# A nanobody interface on the toxin RelG

A glutamate on a helix of the bacterial toxin RelG was the most distinctive residue of the site studied here, receiving a cluster of hydrogen bonds from the CDR2 loop of the starting nanobody. All complexes were computational models, and the binding outcomes drawn from them were predictions, not measurements.

Target sequence: MASYSVLIKTSASKELEAVEPRTVRVRIVSRIQGLSQTPRPHGSQKLAGEEERYRIRQGAYRIVYSVDDERRVVEVVKIGHRRDVYR

Starting nanobody: EVQLVESGGGLVQPGGSLRLSCAASGFDFDEHWMSWVRQAPGKGLEWVATISLSGTITDYVDSVKGRFTISRDNAKKSLYLQMNSLRAEDTAVYYCAKHYFISSNIGSRGQGTLVTVSS

Computed backbone of the complex, before any changes:
């Protein structure tokens, strides 16, 4: 069974690199890596709109990503702390 | 248009070291995660290591942790793999890959550079 390619939008990559402390960053990386095998893991929330977008949690952080099942691609588009209410 | 050119492979004794290089052109190198993948004789492609845009995030397959170090120089559009404490099972063709994070789908990659670890 083919896995999904996992891409990270440049802006989301910068957000990920800014996460502190390193242990939190490592956990977010691990959560994102899991999308390769399971693009809609337990606890994922499909977001409103025409796009196939989902949100998952890792600790206090939200990870927003898109899924293209035809191309078998997941793209992480945003990583933000849940206290950032203007999203 | 994308070009990735690997170099630095060769014959080395077990326990030895090599430094692989990859020269990149044809894309915005600074905007992409980069990876090393390898293919041992008669085997499929194996992901080896990945590095983020600025290099603050690295990850490695368990079999090379503590022995290999991935790095990049964005000013030189170059990716590197420092390989220490080499073992026979590290024998493979090593490829530099343009990748955004992690994937079993190794789309854009160079021609590879052969590393042979033998006594």
């Amino acid at each position: 069974m083919a896995s999904y390619s996992v891409l990270i939008k440049t802006s989301a990559s910068k957000e990920l690199e800014a996460v502190e402390p390193r242990t939190v960053r490592v956990r977010i990386v691990s959560r994102i890596q899991g999308l390769s095998q399971t693009p809609r893991p337990h606890g994922s929330q499909k977001l409103a709109g025409e796009e196939e977008r989902y949100r998952i949690r890792q600790g206090a952080y939200r990870i927003v990503y898109s899924v293209d099942d035809e191309r078998r691609v997941v793209e992480v588009v945003k990583i933000g702390h849940r206290r950032d209410v203007y999203r | 248009e994308v070009q990735l050119v690997e170099s630095g492979g060769g014959l080395v004794q077990p326990g030895g070291s090599l430094r692989l290089s990859c020269a990149a052109s044809g894309f915005d190198f600074d905007e992409h995660w980069m990876s090393w993948v390898r293919q041992a004789p008669g085997k499929g492609l194996e992901w080896v290591a990945t590095i983020s845009l600025s290099g603050t995030i690295t990850d490695y397959v368990d079999s090379v942790k503590g022995r290999f170090t991935i790095s990049r120089d964005n000013a030189k559009k170059s990716l590197y793999l420092q390989m220490n404490s080499l073992r026979a099972e590290d024998t493979a063709v090593y490829y530099c890959a343009k990748h955004y994070f992690i994937s079993s789908n190794i789309g854009s990659r160079g021609q590879g550079t052969l590393v042979t670890v033998s006594s």

Residues were numbered sequentially along each chain, without an antibody numbering scheme. Besides that glutamate, Glu17, the site included a hydrophobic patch formed by RelG's Val6, Ile8, Leu16, Val29 and Ile32, where a strand met the helices. Each mutant was made from, and compared with, the best design so far, termed the baseline. All substitutions were in the nanobody.

## The rim of the site and the helical face

The first mutant combined Glu31 to Asp, Gly55 to Val and Ser103 to Ile. Glu31 had rested on RelG's Thr10, Gly55 had grazed its Glu17, and Ser103 had hydrogen-bonded to its Ser5. The modelled interface deteriorated sharply, and the starting design was kept. No reliable pose emerged. Valine may have strained a turn suited to glycine, and isoleucine lacks serine's hydroxyl, but neither could be singled out.

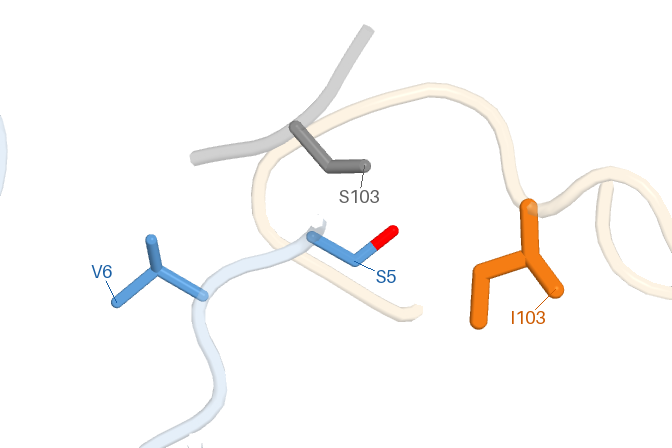
Ser103 to Ile, laid onto the earlier pose near RelG's Ser5 and Val6, with the old side chain gray, the new one orange and target residues blue. Here and below, any dashes link polar atoms that lie close in one sampled model; only those that persist from model to model count as bonds in the text.

Ser54 to Arg was next paired with Ile57 to Leu. Ser54 had formed backbone and side-chain hydrogen bonds with the target's Glu17, while Ile57 had lain against its Leu16, Glu17, Arg25 and Val29. The predicted effect was negative, and the pair was dropped. Arg54 kept the backbone bond and leaned on Glu17, and the nanobody's Leu53 gained a backbone bond to it. However, the serine's side-chain bond was gone and Leu57 no longer reached the glutamate; either loss might have contributed.

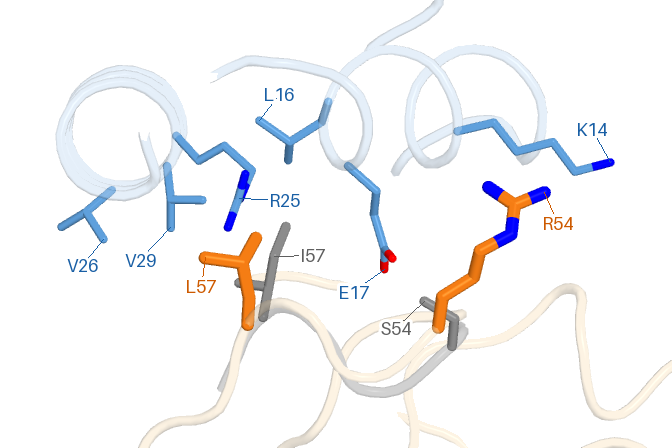
Ser54 to Arg and Ile57 to Leu beside RelG's Leu16, Glu17, Arg25 and Val29.

Ile57 to Leu was then made alone, at the same contact with the target's helices. It was predicted to impair binding and was not retained. The mutant could not be placed with confidence. Since these isomers differ mainly in where they branch, this surface probably favored the shape of isoleucine as well as its hydrophobicity.

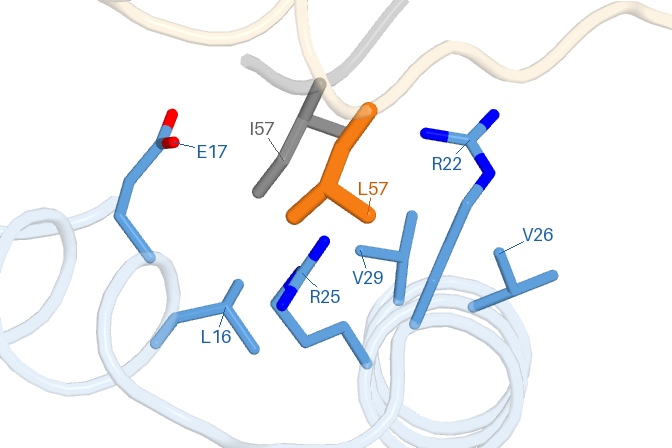
Ile57 to Leu with RelG's Leu16, Glu17, Arg25 and Val29.

## The strand and the adjoining hydrophobic patch

In CDR3, Asn105 to Pro replaced a residue that had only brushed RelG's Ser5. The modelled interface improved, making this mutant the baseline. Pro105 settled against Ser5, and the nanobody's Gly55 gained a backbone hydrogen bond to the target's Glu17. Proline's ring may have provided a compact contact surface while restricting the loop's flexibility.

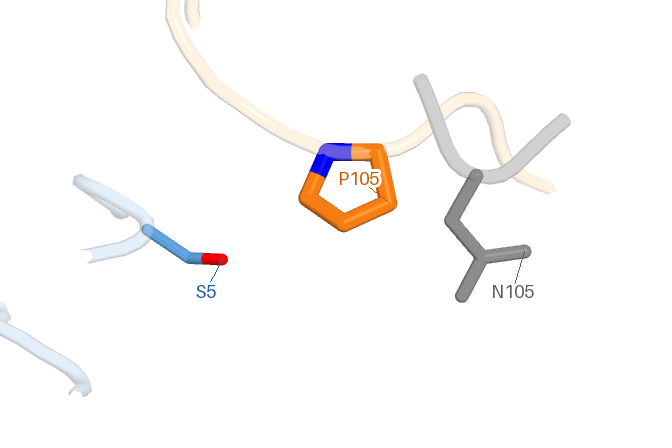
Asn105 to Pro beside RelG's Ser5, with the old binder laid onto the new pose.

Tyr100 to Leu exchanged an aromatic side chain, which had lain on the target's Leu7, for an aliphatic one. Its predicted effect was negative, so tyrosine stayed. The pose shifted, with Leu100 contacting RelG's Val6 and Ile8 and pairing backbones with Val6. Although other contacts appeared, the nanobody's Glu31 left the target's Thr10, and its Gly55 and Thr56 lost their backbone bonds to Glu17. The new fit on the strand apparently came at the expense of the other loops.

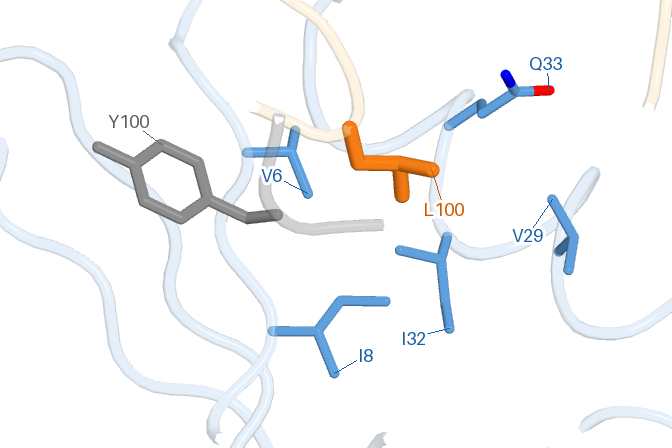
Tyr100 to Leu near RelG's Val6 and Ile8, with the old binder laid onto the new pose.

In CDR1, Trp33 to Asn altered a residue that had covered RelG's Ile8 and Leu16 and hydrogen-bonded to its Ser13. The substitution was predicted to impair binding severely and was discarded. Modelling gave no dependable arrangement of the complex. Asparagine can also donate a hydrogen bond, so the broad nonpolar face of the indole was probably the more serious loss.

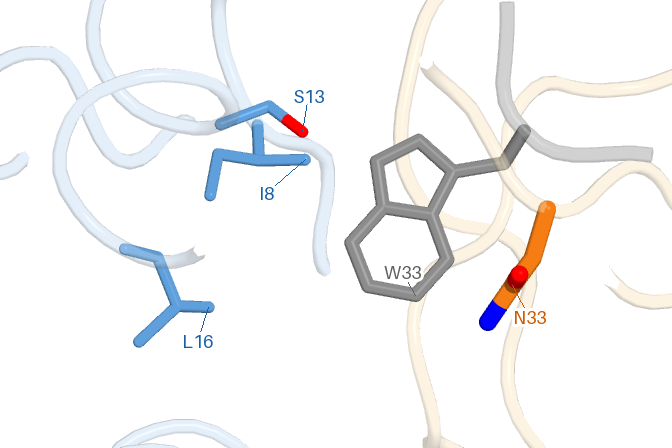
Trp33 to Asn with RelG's Ile8, Ser13 and Leu16.

## CDR2 around the target's Glu17

Another mutant joined Thr56 to Val with Asp59 to Ser. Thr56 had made backbone and side-chain hydrogen bonds to RelG's Glu17, whereas Asp59 by then scarcely reached its Gln33. The predicted effect was positive, and both substitutions entered the baseline. Val56 nestled against the target's Glu17 and Arg25, Ser59 had no lasting contact, and the nanobody's Gly55 lost its bond to Glu17. Valine may have suited the aliphatic stems of those charged side chains, though removing an aspartate could also have helped.

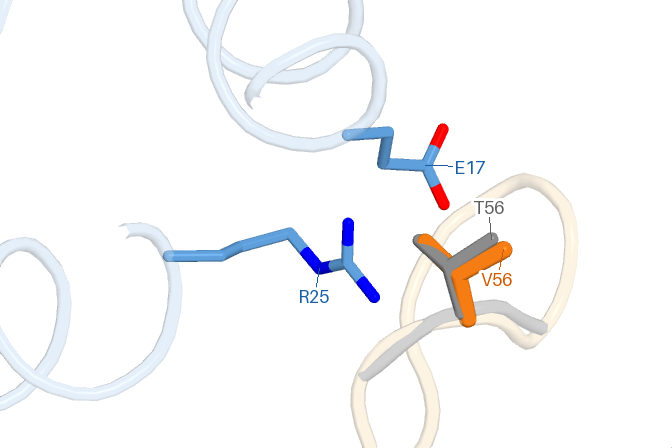
Thr56 to Val beside RelG's Glu17 and Arg25.

Ser54 to Glu was combined with Ser104 to Arg. The former serine had hydrogen-bonded to the target's Glu17, and the latter had skimmed its Val6 and Leu7. The modelled interface deteriorated greatly, leaving the baseline unchanged. Glu54 retained the backbone bond and Val56 gained one, but Leu53 lost its own. The nanobody also lost the salt bridge from Glu31 to RelG's Lys14 and the contact of Pro105 with RelG's Ser5. Repulsion between Glu54 and Glu17 was a plausible cause, as was disturbance of CDR3 by the bulky Arg104, which only grazed Ser5.

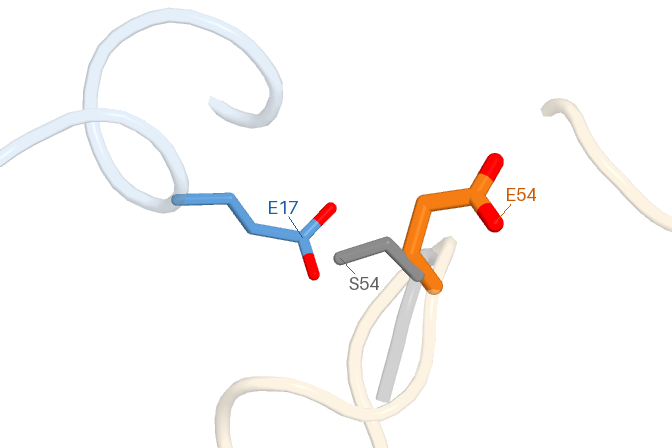
Ser54 to Glu beside RelG's Glu17.

Ser54 to Lys changed the same partner of Glu17, together with Thr58 to Ile at a position without persistent target contact. This pair was predicted to improve binding and was carried forward. Lys54 lay along Glu17 and kept the backbone bond, Val56 gained a backbone bond to it, and Ile58 remained out of contact. A positive charge near the glutamate may have helped, although no salt bridge was seen and Ile58 could have acted indirectly. The earlier arginine had been no clean test of this idea, because it came with Leu57.

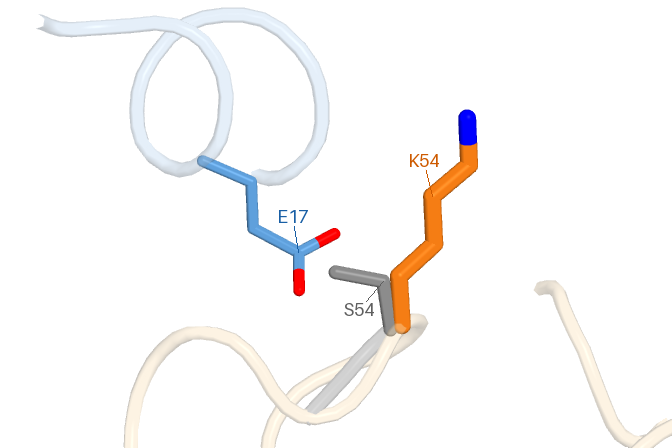
Ser54 to Lys beside RelG's Glu17.

## CDR1 and CDR3 along the strand and its adjoining helix

Glu31 to Asp was next made with Ser103 to Asn. Glu31 had rested on RelG's Thr10, with a backbone hydrogen bond to it and a salt bridge to Lys14; Ser103 no longer had a stable partner. Predicted binding was essentially unchanged, and the baseline stood. Asp31 reproduced the glutamate's contacts. Asn103 paired backbones with the target's Val6 and hydrogen-bonded to its Gln33, gains perhaps offset by the loss of the bond between the nanobody's Leu53 and RelG's Glu17.

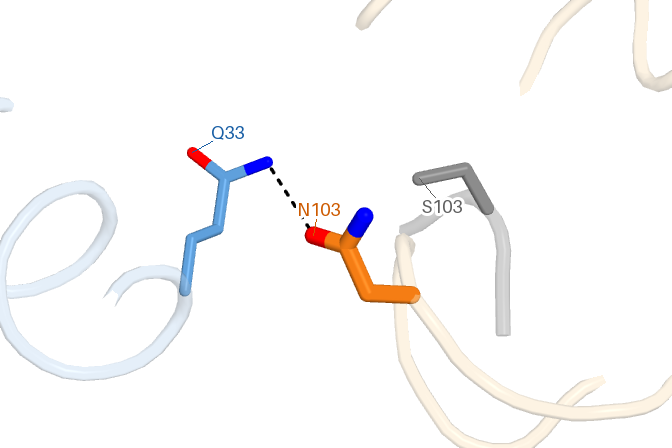
Ser103 to Asn beside RelG's Gln33.

The following mutant coupled Glu31 to Asp, at the same Thr10 and Lys14 contact, with Ile102 to Leu. Ile102 had made only marginal contact with RelG's Val29 and Gln33. The modelled interface deteriorated, and the mutant was set aside. Asp31 again preserved its contacts, Leu102 pressed on Gln33, and the nanobody's Ser103 engaged the target's Val6. However, Tyr100 and Leu53 lost their backbone bonds to RelG's Ile8 and Glu17, respectively. Leucine may have altered how CDR3 lay along the strand.

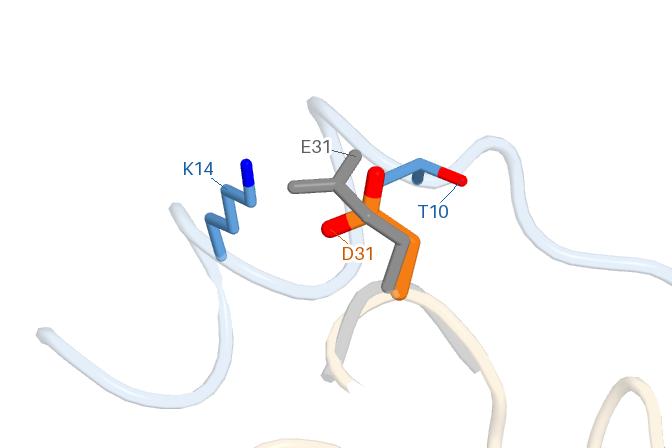
Glu31 to Asp with RelG's Thr10 and Lys14.

Tyr100 to Leu and Pro105 to Thr were then combined. Tyr100 had covered RelG's Leu7 and paired backbones with its Ile8, while Pro105 had sat against its Ser5. The predicted effect was strongly negative, and neither was kept. Leu100 barely reached the target's Val6, Thr105 had no steady partner, and the nanobody's Phe101 lost contact with RelG's Gln33. CDR3 appeared to have loosened along the strand.

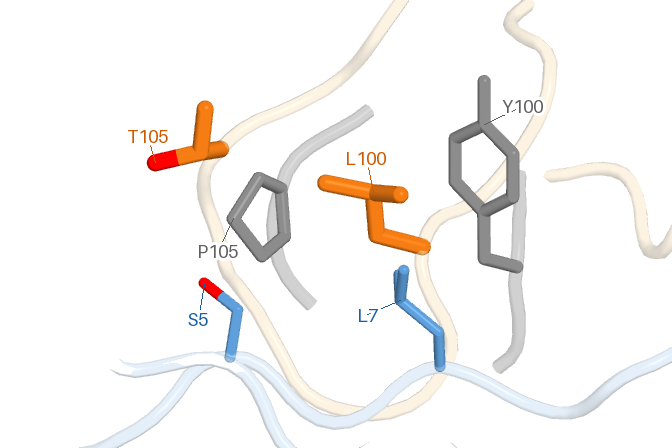
Tyr100 to Leu and Pro105 to Thr with RelG's Ser5 and Leu7.

A further mutant carried Asp28 to Thr, Glu31 to Asp and His99 to Val. Of the old residues, only Glu31 had consistently touched the target, at Thr10 and Lys14. The modelled interface improved, and all three substitutions joined the baseline. Asp31 made the same contacts, while Thr28 and Val99 formed no lasting ones, so the contacts did not explain the gain.

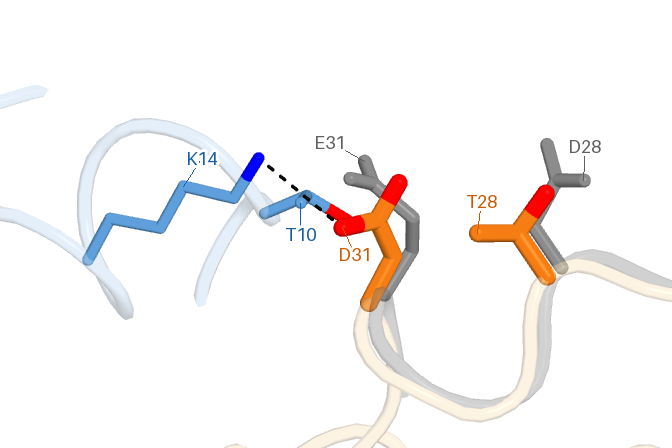
Glu31 to Asp and Asp28 to Thr, shown with RelG's Thr10 and Lys14.

## The aromatic core and its neighbors

Trp33 to Gly, Leu53 to Met and Phe101 to Leu were introduced together. Trp33 had engaged RelG's Ser13 and Leu16, Leu53 its Ser13 and Lys14, and Phe101 its Val6, Ile8, Val29, Ile32 and Gln33. The combination was predicted to impair binding greatly and was rejected. No trustworthy pose was obtained. Removing both aromatic side chains probably left the hydrophobic patch poorly covered, although the individual effects could not be separated.

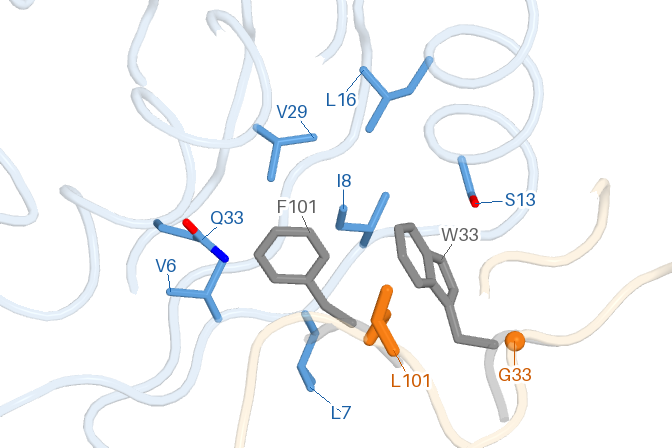
Phe101 to Leu and Trp33 to Gly with RelG's Val6, Ile8, Ser13, Leu16 and Val29.

Within CDR3, Val99 to Ile accompanied Ile102 to Leu and Ser103 to Asn. Ile102 had lightly touched the target's Val29 and Gln33, and the others had lacked stable contacts. The modelled interface deteriorated markedly, so the baseline was retained. The new residues made at most glancing contacts, while the nanobody's Tyr100 lost its backbone bond to RelG's Ile8 and Phe101 withdrew from RelG's Val29. Both mutants containing Leu102 had thus lost the Ile8 bond, suggesting that isoleucine supported the loop's shape.

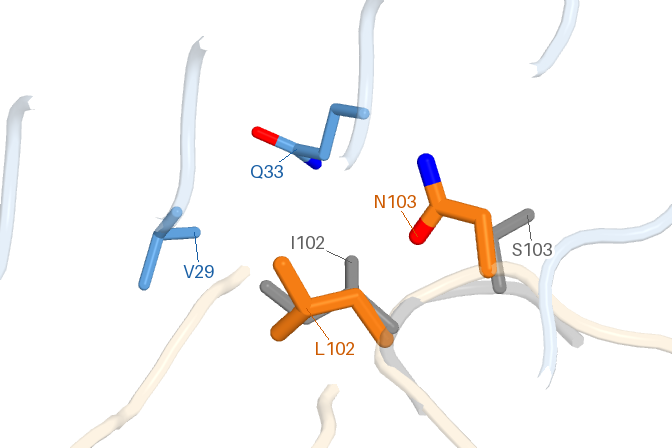
Ile102 to Leu and Ser103 to Asn near RelG's Val29 and Gln33.

Phe101 to Trp enlarged the ring that had spanned the target's Val6, Ile8, Val29, Ile32 and Gln33. The predicted effect was about neutral, and phenylalanine remained. Trp101 kept the hydrophobic contacts, reached RelG's Leu16 and hydrogen-bonded to Gln33, while the nanobody's Trp33 regained contact with Ile8. The patch seemed to accommodate a larger aromatic group without rewarding it.

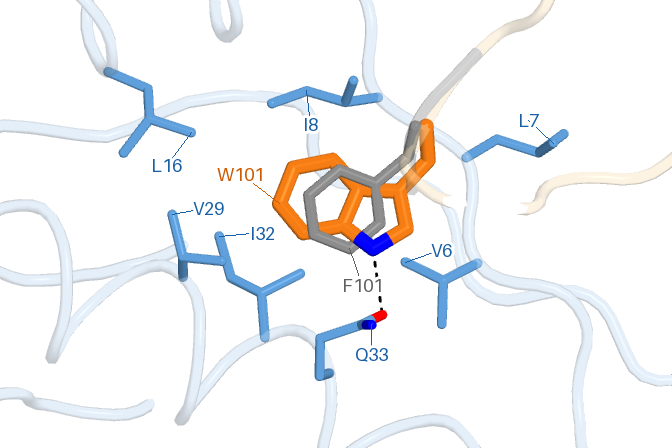
Phe101 to Trp among RelG's Val6, Ile8, Leu16, Val29, Ile32 and Gln33.

## The interface as a whole

The best design carried Asp28 to Thr, Glu31 to Asp, Ser54 to Lys, Thr56 to Val, Thr58 to Ile, Asp59 to Ser, His99 to Val and Asn105 to Pro. Its interface was modelled with confidence, and its predicted binding was far better than that of the starting nanobody.

Final nanobody: EVQLVESGGGLVQPGGSLRLSCAASGFTFDDHWMSWVRQAPGKGLEWVATISLKGVIISYVDSVKGRFTISRDNAKKSLYLQMNSLRAEDTAVYYCAKVYFISSPIGSRGQGTLVTVSS

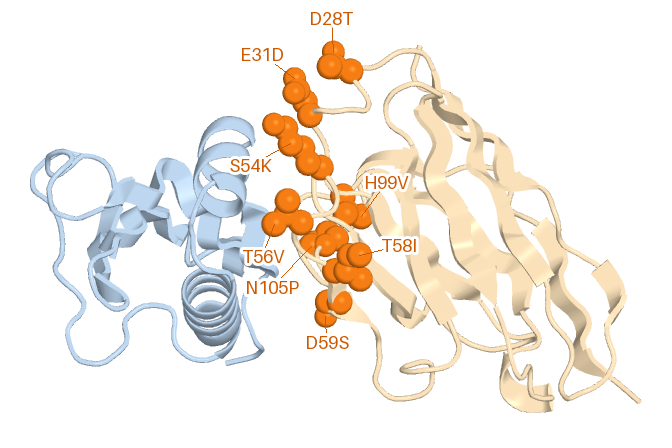
The whole final complex, with RelG pale blue, the nanobody pale orange and side chains that differ from the start as orange spheres.

The predictions favored an aromatic core in the binder, with tryptophan at 33 against RelG's Ser13 and Leu16, and phenylalanine or tryptophan at 101 between the strand and helices. Isoleucine was preferred at 57 on the helical face. Along the strand, the models favored Tyr100, with its backbone paired to the target's Ile8, and Pro105 against the target's Ser5.

Around RelG's Glu17, the favored arrangement combined a hydrogen bond from the binder's Ser52 with backbone bonds and packing from Lys54 and Val56, although neither substitution was tested alone. Either acidic residue at 31 maintained the salt bridge to the target's Lys14. The predictions argued against shrinking Trp33 or placing leucine at 57 or 100 and, less certainly, against glutamate at 54, arginine at 104 or leucine at 102. Extra contacts in one loop brought no predicted benefit when established ones were lost in another.